# Mutations in a minibinder directed at FliJ

The target was the flagellar protein FliJ from an unclassified Ignavibacteriota bacterium.

Target sequence: MAKKFNFKLDTVLRLRSDKTEEAKTELQLIIRKRIEKEQLIEEQFAKLAKHNLTRTEHKKLEEIQAFYYHKEFINEEIKKLKMELDNLLDIENLKRNKYNEALKEEKILLKLKEKKKSEFIADIERKEQLELDEIAIRQYTNKLTNV

Starting binder: SDSRRDRILRRLQRRVRNLQRAIAVLEAAKKESGGGDAEALQKAVAELLEAGVSNYQILMALKIVKKNQ

All structures and outcomes below were predicted by computer, and no binding was measured.

## Along helix 1

The first candidate, L12M, replaced a leucine in binder helix 1 that packed against target E38 and I41. Its affinity was estimated to be lower than that of the starting design, which remained the baseline. The methionine touched target I41 and L85 but left E38, and binder R15 lost its salt bridge to E38. Branched leucine may fit this spot better than a flexible chain.

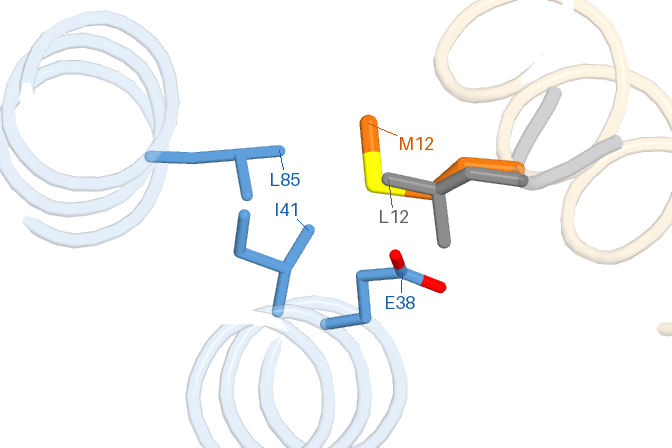
L12M near target E38, I41 and L85, with the old side chain gray, the new one orange and target residues blue. Only one of the repeated predictions is pictured each time, with dashes for its possible hydrogen bonds; the description keeps to bonds found in a majority of the models.

E27M altered a glutamate farther along helix 1 that rested on target L53. The predicted outcome was an improvement, and this candidate became the baseline. Methionine packed on target K50 as well as L53, while binder L12, V16 and L19 gained contact with target E42. A nonpolar side chain probably suited the leucine and the hydrocarbon stem of the lysine better than a carboxylate did.

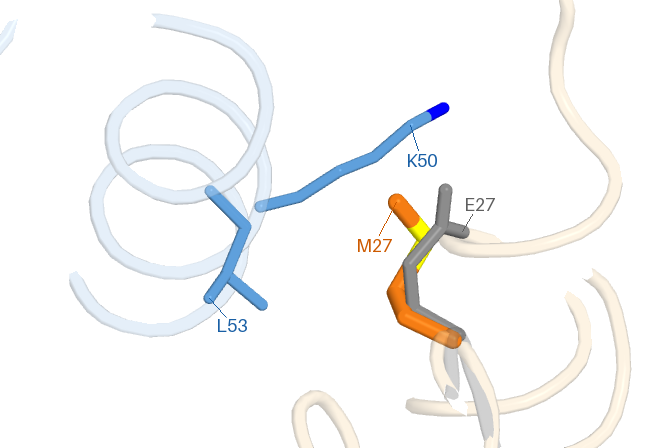
E27M beside target K50 and L53, with the old binder superimposed on the new pose.

R5S shortened an arginine near the start of helix 1 that formed salt bridges with target D86 and D90 and packed on L89. The modelled consequence was weaker binding, and the mutation was dropped. The pose shifted, with serine hydrogen-bonding to target K82 and D86. These bonds apparently could not replace a positive charge between the aspartates.

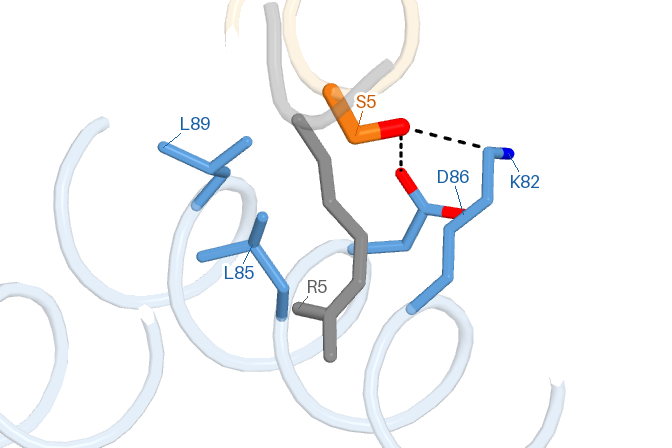
R5S with target K82, L85, D86 and L89, the old binder overlaid on the new pose.

V16I enlarged a mid-helix valine lying against target E42 and F45. The model made this a looser partner, so the baseline stood. Isoleucine kept the same neighbors, but binder I23, Y56 and K67 lost contacts with target A49, Q39 and K50, respectively. The extra methyl group may have disturbed the seating of this particular baseline.

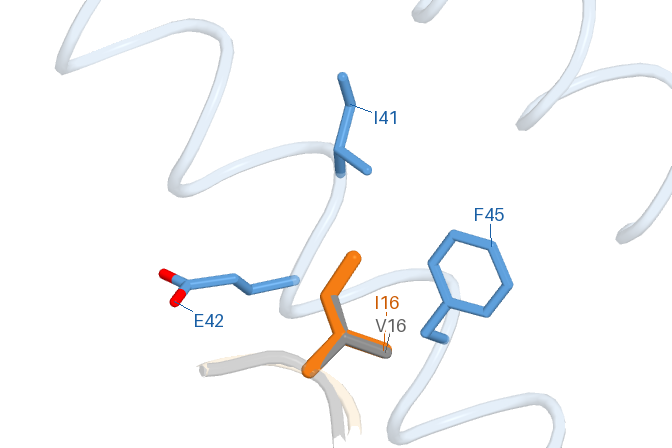
V16I beside target I41, E42 and F45.

I8Y+M27H changed binder I8, which packed on target R34 and L89, and M27, which covered target K50 and L53. The prediction pointed to much weaker binding, and neither mutation was kept. Tyrosine retained the packing and added hydrogen bonds to target E92 and R96, whereas histidine touched only L53. Greater polarity at either site could have been responsible.

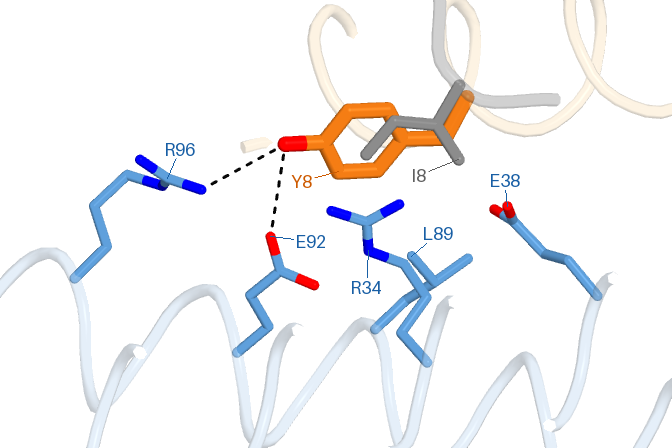
I8Y among target R34, E38, L89, E92 and R96.

R5Y+A24M replaced the arginine paired with target D86 and D90, along with a helix 1 alanine that grazed target L53. Estimated affinity fell far below the baseline, and the pair was discarded. Tyrosine packed on and hydrogen-bonded to target L89 and D90, while M24 found no lasting contact. As with R5S, the missing salt bridges were a plausible cause, although A24M may have contributed.

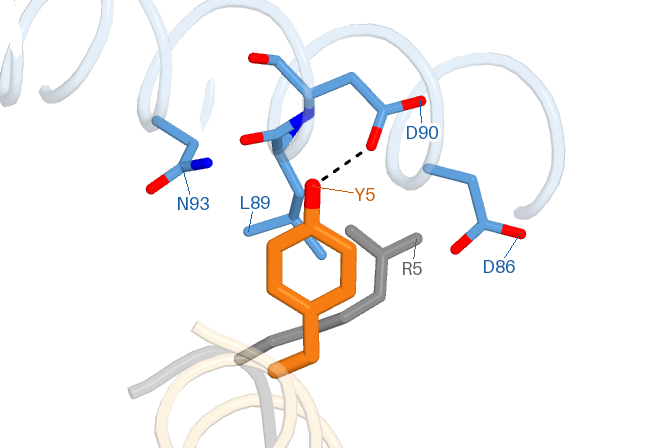
R5Y near target D86, L89, D90 and N93.

## The periphery and helix 3

R17E+N68D changed a helix 1 residue and one in the binder's C-terminal tail, neither in steady contact with the target. The computed result was better engagement, and both mutations entered the baseline. The new residues made no steady contacts either, leaving the gain unexplained by the interface. A less positive net charge may have helped this arginine-rich binder.

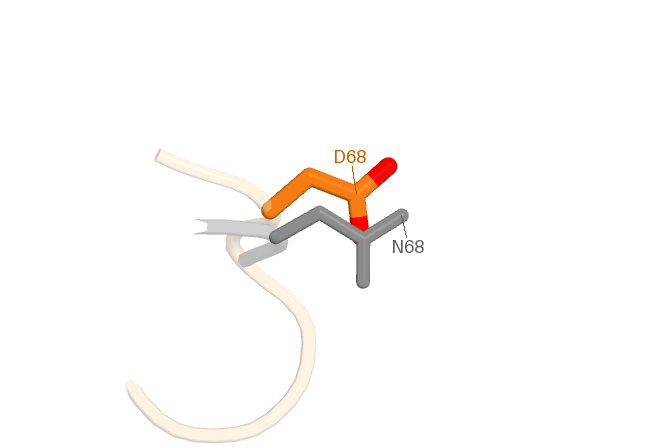
N68D, with no target residue near enough to be drawn.

I64E placed an acid in helix 3, where isoleucine packed on target K47 and K50 and made a backbone hydrogen bond to K50. Predicted binding was preserved, and the baseline stayed. Glutamate maintained those contacts and also touched target A46. Its methylene groups probably supplied enough packing, and no salt bridge appeared despite the nearby lysines.

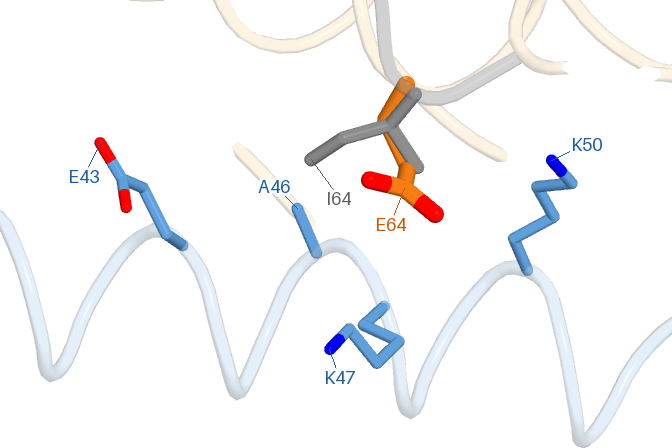
I64E beside target E43, A46, K47 and K50.

V16I+I64Y enlarged the valine on target E42 and F45 and the isoleucine on target K47 and K50. The target was expected to find this an essentially unchanged partner, and it was not adopted. Binder I16 touched only F45. Y64 packed on target A46 and K47 and hydrogen-bonded to the backbone of E43, but binder M27 lost target K50. Gains and losses may have cancelled.

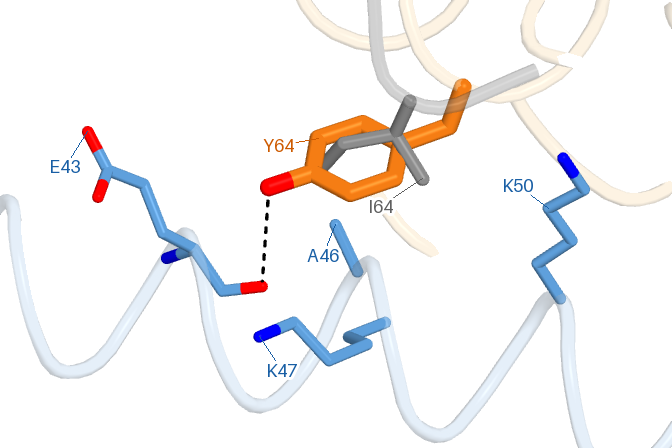
I64Y beside target E43, A46, K47 and K50.

## The contact face of helix 1 and flanking sites

I8E+Y56F changed the isoleucine on target R34 and L89 and a helix 3 tyrosine that touched target Q39. There was reason to expect far weaker binding, and the candidate was set aside. The model could not place the binder reliably. A charge against target L89 may have been costly, but its effect could not be separated from removal of the tyrosine hydroxyl.

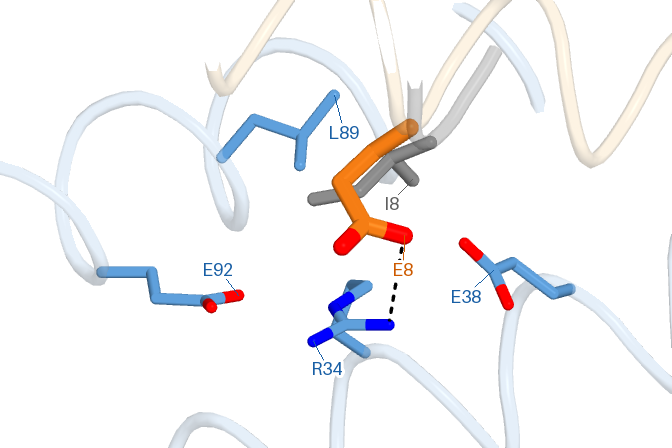
I8E with target R34, E38, L89 and E92.

L9M+V16H replaced the leucine against target L89 and the valine against target E42 and F45. Affinity was estimated to be much lower, so both originals stayed. In a shifted pose, binder M9 lay on target L85 and D86, H16 touched only F45, and binder L12 and L19 lost target E42. Either a more flexible chain or a polar ring could have unsettled the helix.

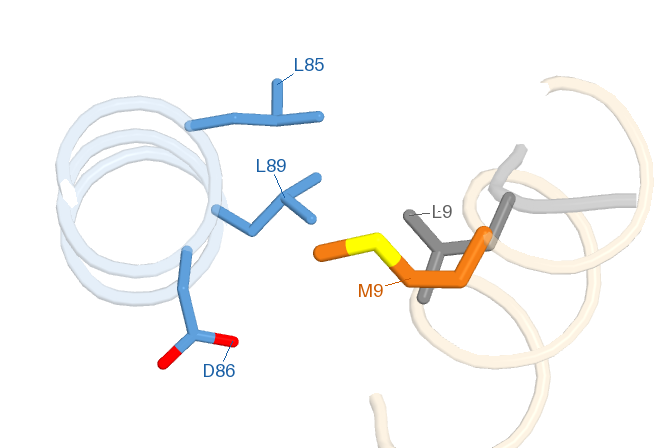
L9M near target L85, D86 and L89.

I23D altered a helix 1 isoleucine nestled against target A46, A49 and K50. The predicted outcome was a large loss, and the mutation was rejected. No dependable binding arrangement emerged. The target's alanines offered a small nonpolar surface, where burying a short, charged side chain was probably unfavorable even with K50 nearby.

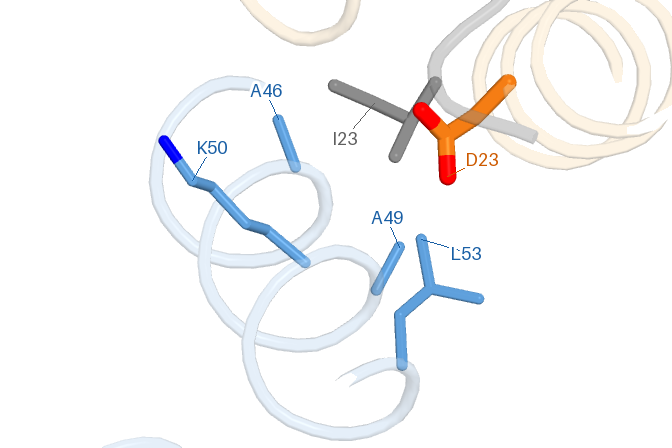
I23D with target A46, A49, K50 and L53.

R4Y+K67Y replaced a helix 1 arginine that packed on the like-charged target R96, and a tail lysine with a backbone hydrogen bond to target K50. Modelled binding weakened, and the pair was not retained. Y4 hydrogen-bonded to target R34, E92 and R96, but Y67 had no stable contact, and binder L12, V16 and I23 lost some packing. Those losses may have outweighed relief of the charge repulsion.

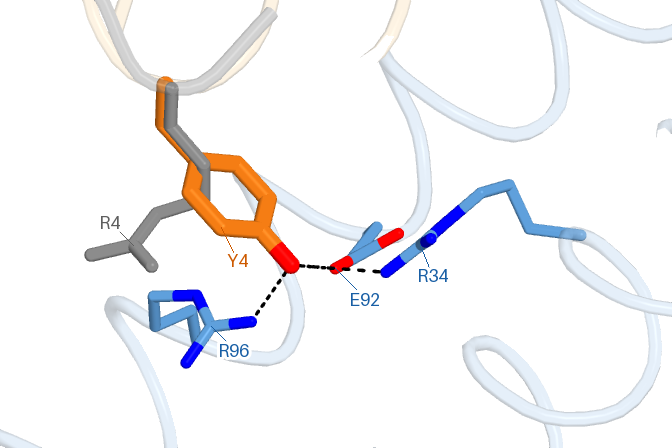
R4Y among target R34, E92 and R96.

## Positions around target E42 to K50

L19M+S54P changed a helix 1 leucine on target E42 and A46 and a loop serine, just before helix 3, without steady target contact. The model made this a tighter partner, and it became the baseline. M19 touched only A46, and P54 stayed clear of the target. Binder L12 and V16 also left target E42, while binder Y56 gained packing and a hydrogen bond there. A polar partner may have suited that glutamate, or proline may have stiffened the loop; neither mutation was tested alone.

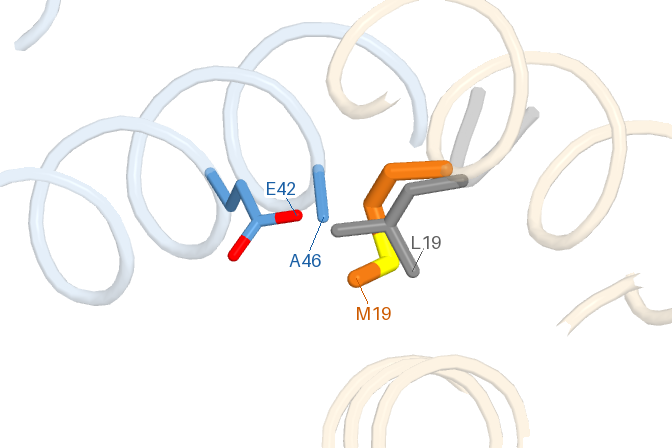
L19M beside target E42 and A46.

V16Q+I23R replaced the valine on target F45 and the isoleucine on target A46, A49 and K50. Binding was expected to be far weaker, and the baseline was kept. The prediction did not settle on a reliable pose. Together with I23D, this suggested that position 23 tolerates neither charge, although glutamine against F45 may have shared the blame.

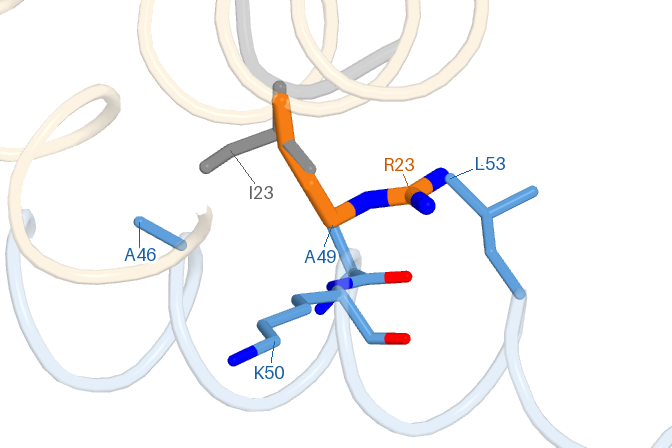
I23R with target A46, A49, K50 and L53, the variant overlaid on the earlier design's pose.

A28K+I64E combined a helix 1 site lacking steady target contact with the isoleucine on target A46, K47 and K50. Estimated affinity was close to that of the baseline, which stayed in place. K28 did not engage the target, and E64 reproduced the isoleucine's contacts, again suggesting a permissive position.

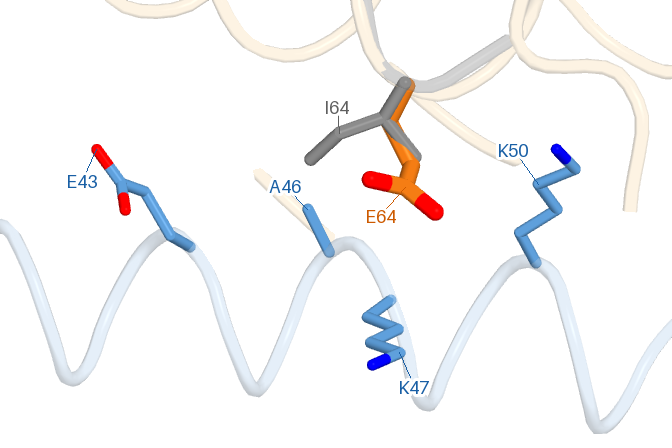
I64E near target E43, A46, K47 and K50.

V16I was then applied alone to the current baseline, whose valine touched only target F45. The computed outcome was essentially no change, and valine was retained. Isoleucine still packed on F45, while binder L12 lost target I41. Given the earlier loss, the cost of this extra bulk seemed to depend on the surrounding sequence.

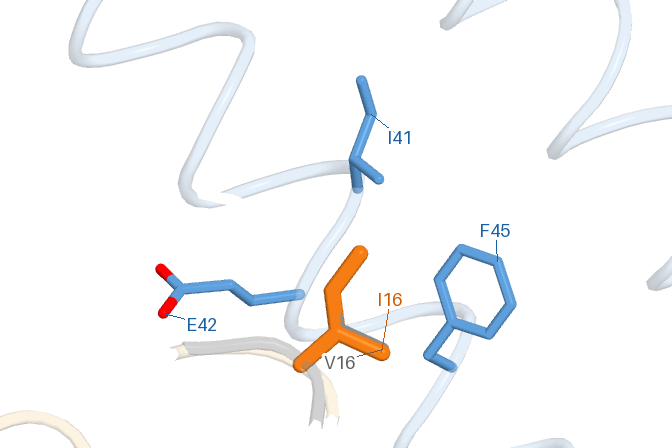
V16I near target I41, E42 and F45.

## The whole interface

The best design carried R17E, L19M, E27M, S54P and N68D. It was predicted to bind far better than the starting design, with a confidently modelled interface.

Final binder: SDSRRDRILRRLQRRVENMQRAIAVLMAAKKESGGGDAEALQKAVAELLEAGVPNYQILMALKIVKKDQ

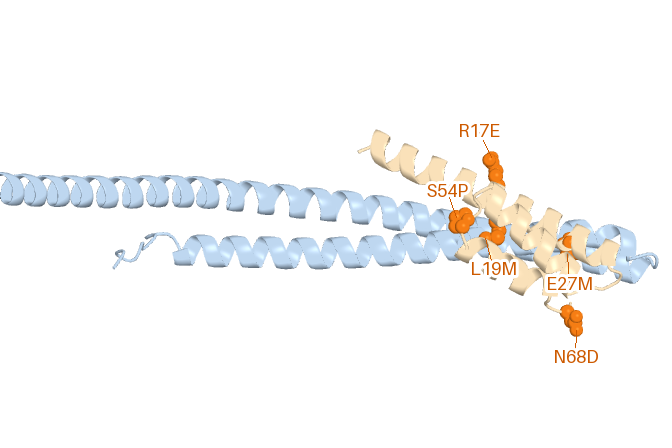
The final complex, with the target pale blue, the binder pale orange and side chains that differ from the start as orange spheres.

The predictions favored a nonpolar stripe along binder helix 1: I8 and L9 on target L89, L12 on I41, V16 on F45, M19 on A46, I23 on A46, A49 and K50, and M27 on K50 and L53. Single mutations supported leucine at 12, a nonpolar residue at 23 and methionine at 27, while isoleucine at 16 never improved on valine.

They also favored charged or polar partners for the target's acids, most clearly binder R5 against D86 and D90. Binder R15 paired with target E38 and E42, and binder Y56 and Q57 hydrogen-bonded to E42, although their separate contributions were not established. Position 64 accepted varied side chains.

The predictions argued against removing the charge at position 5, putting charged or polar residues into the stripe, and trading existing packing for new hydrogen bonds.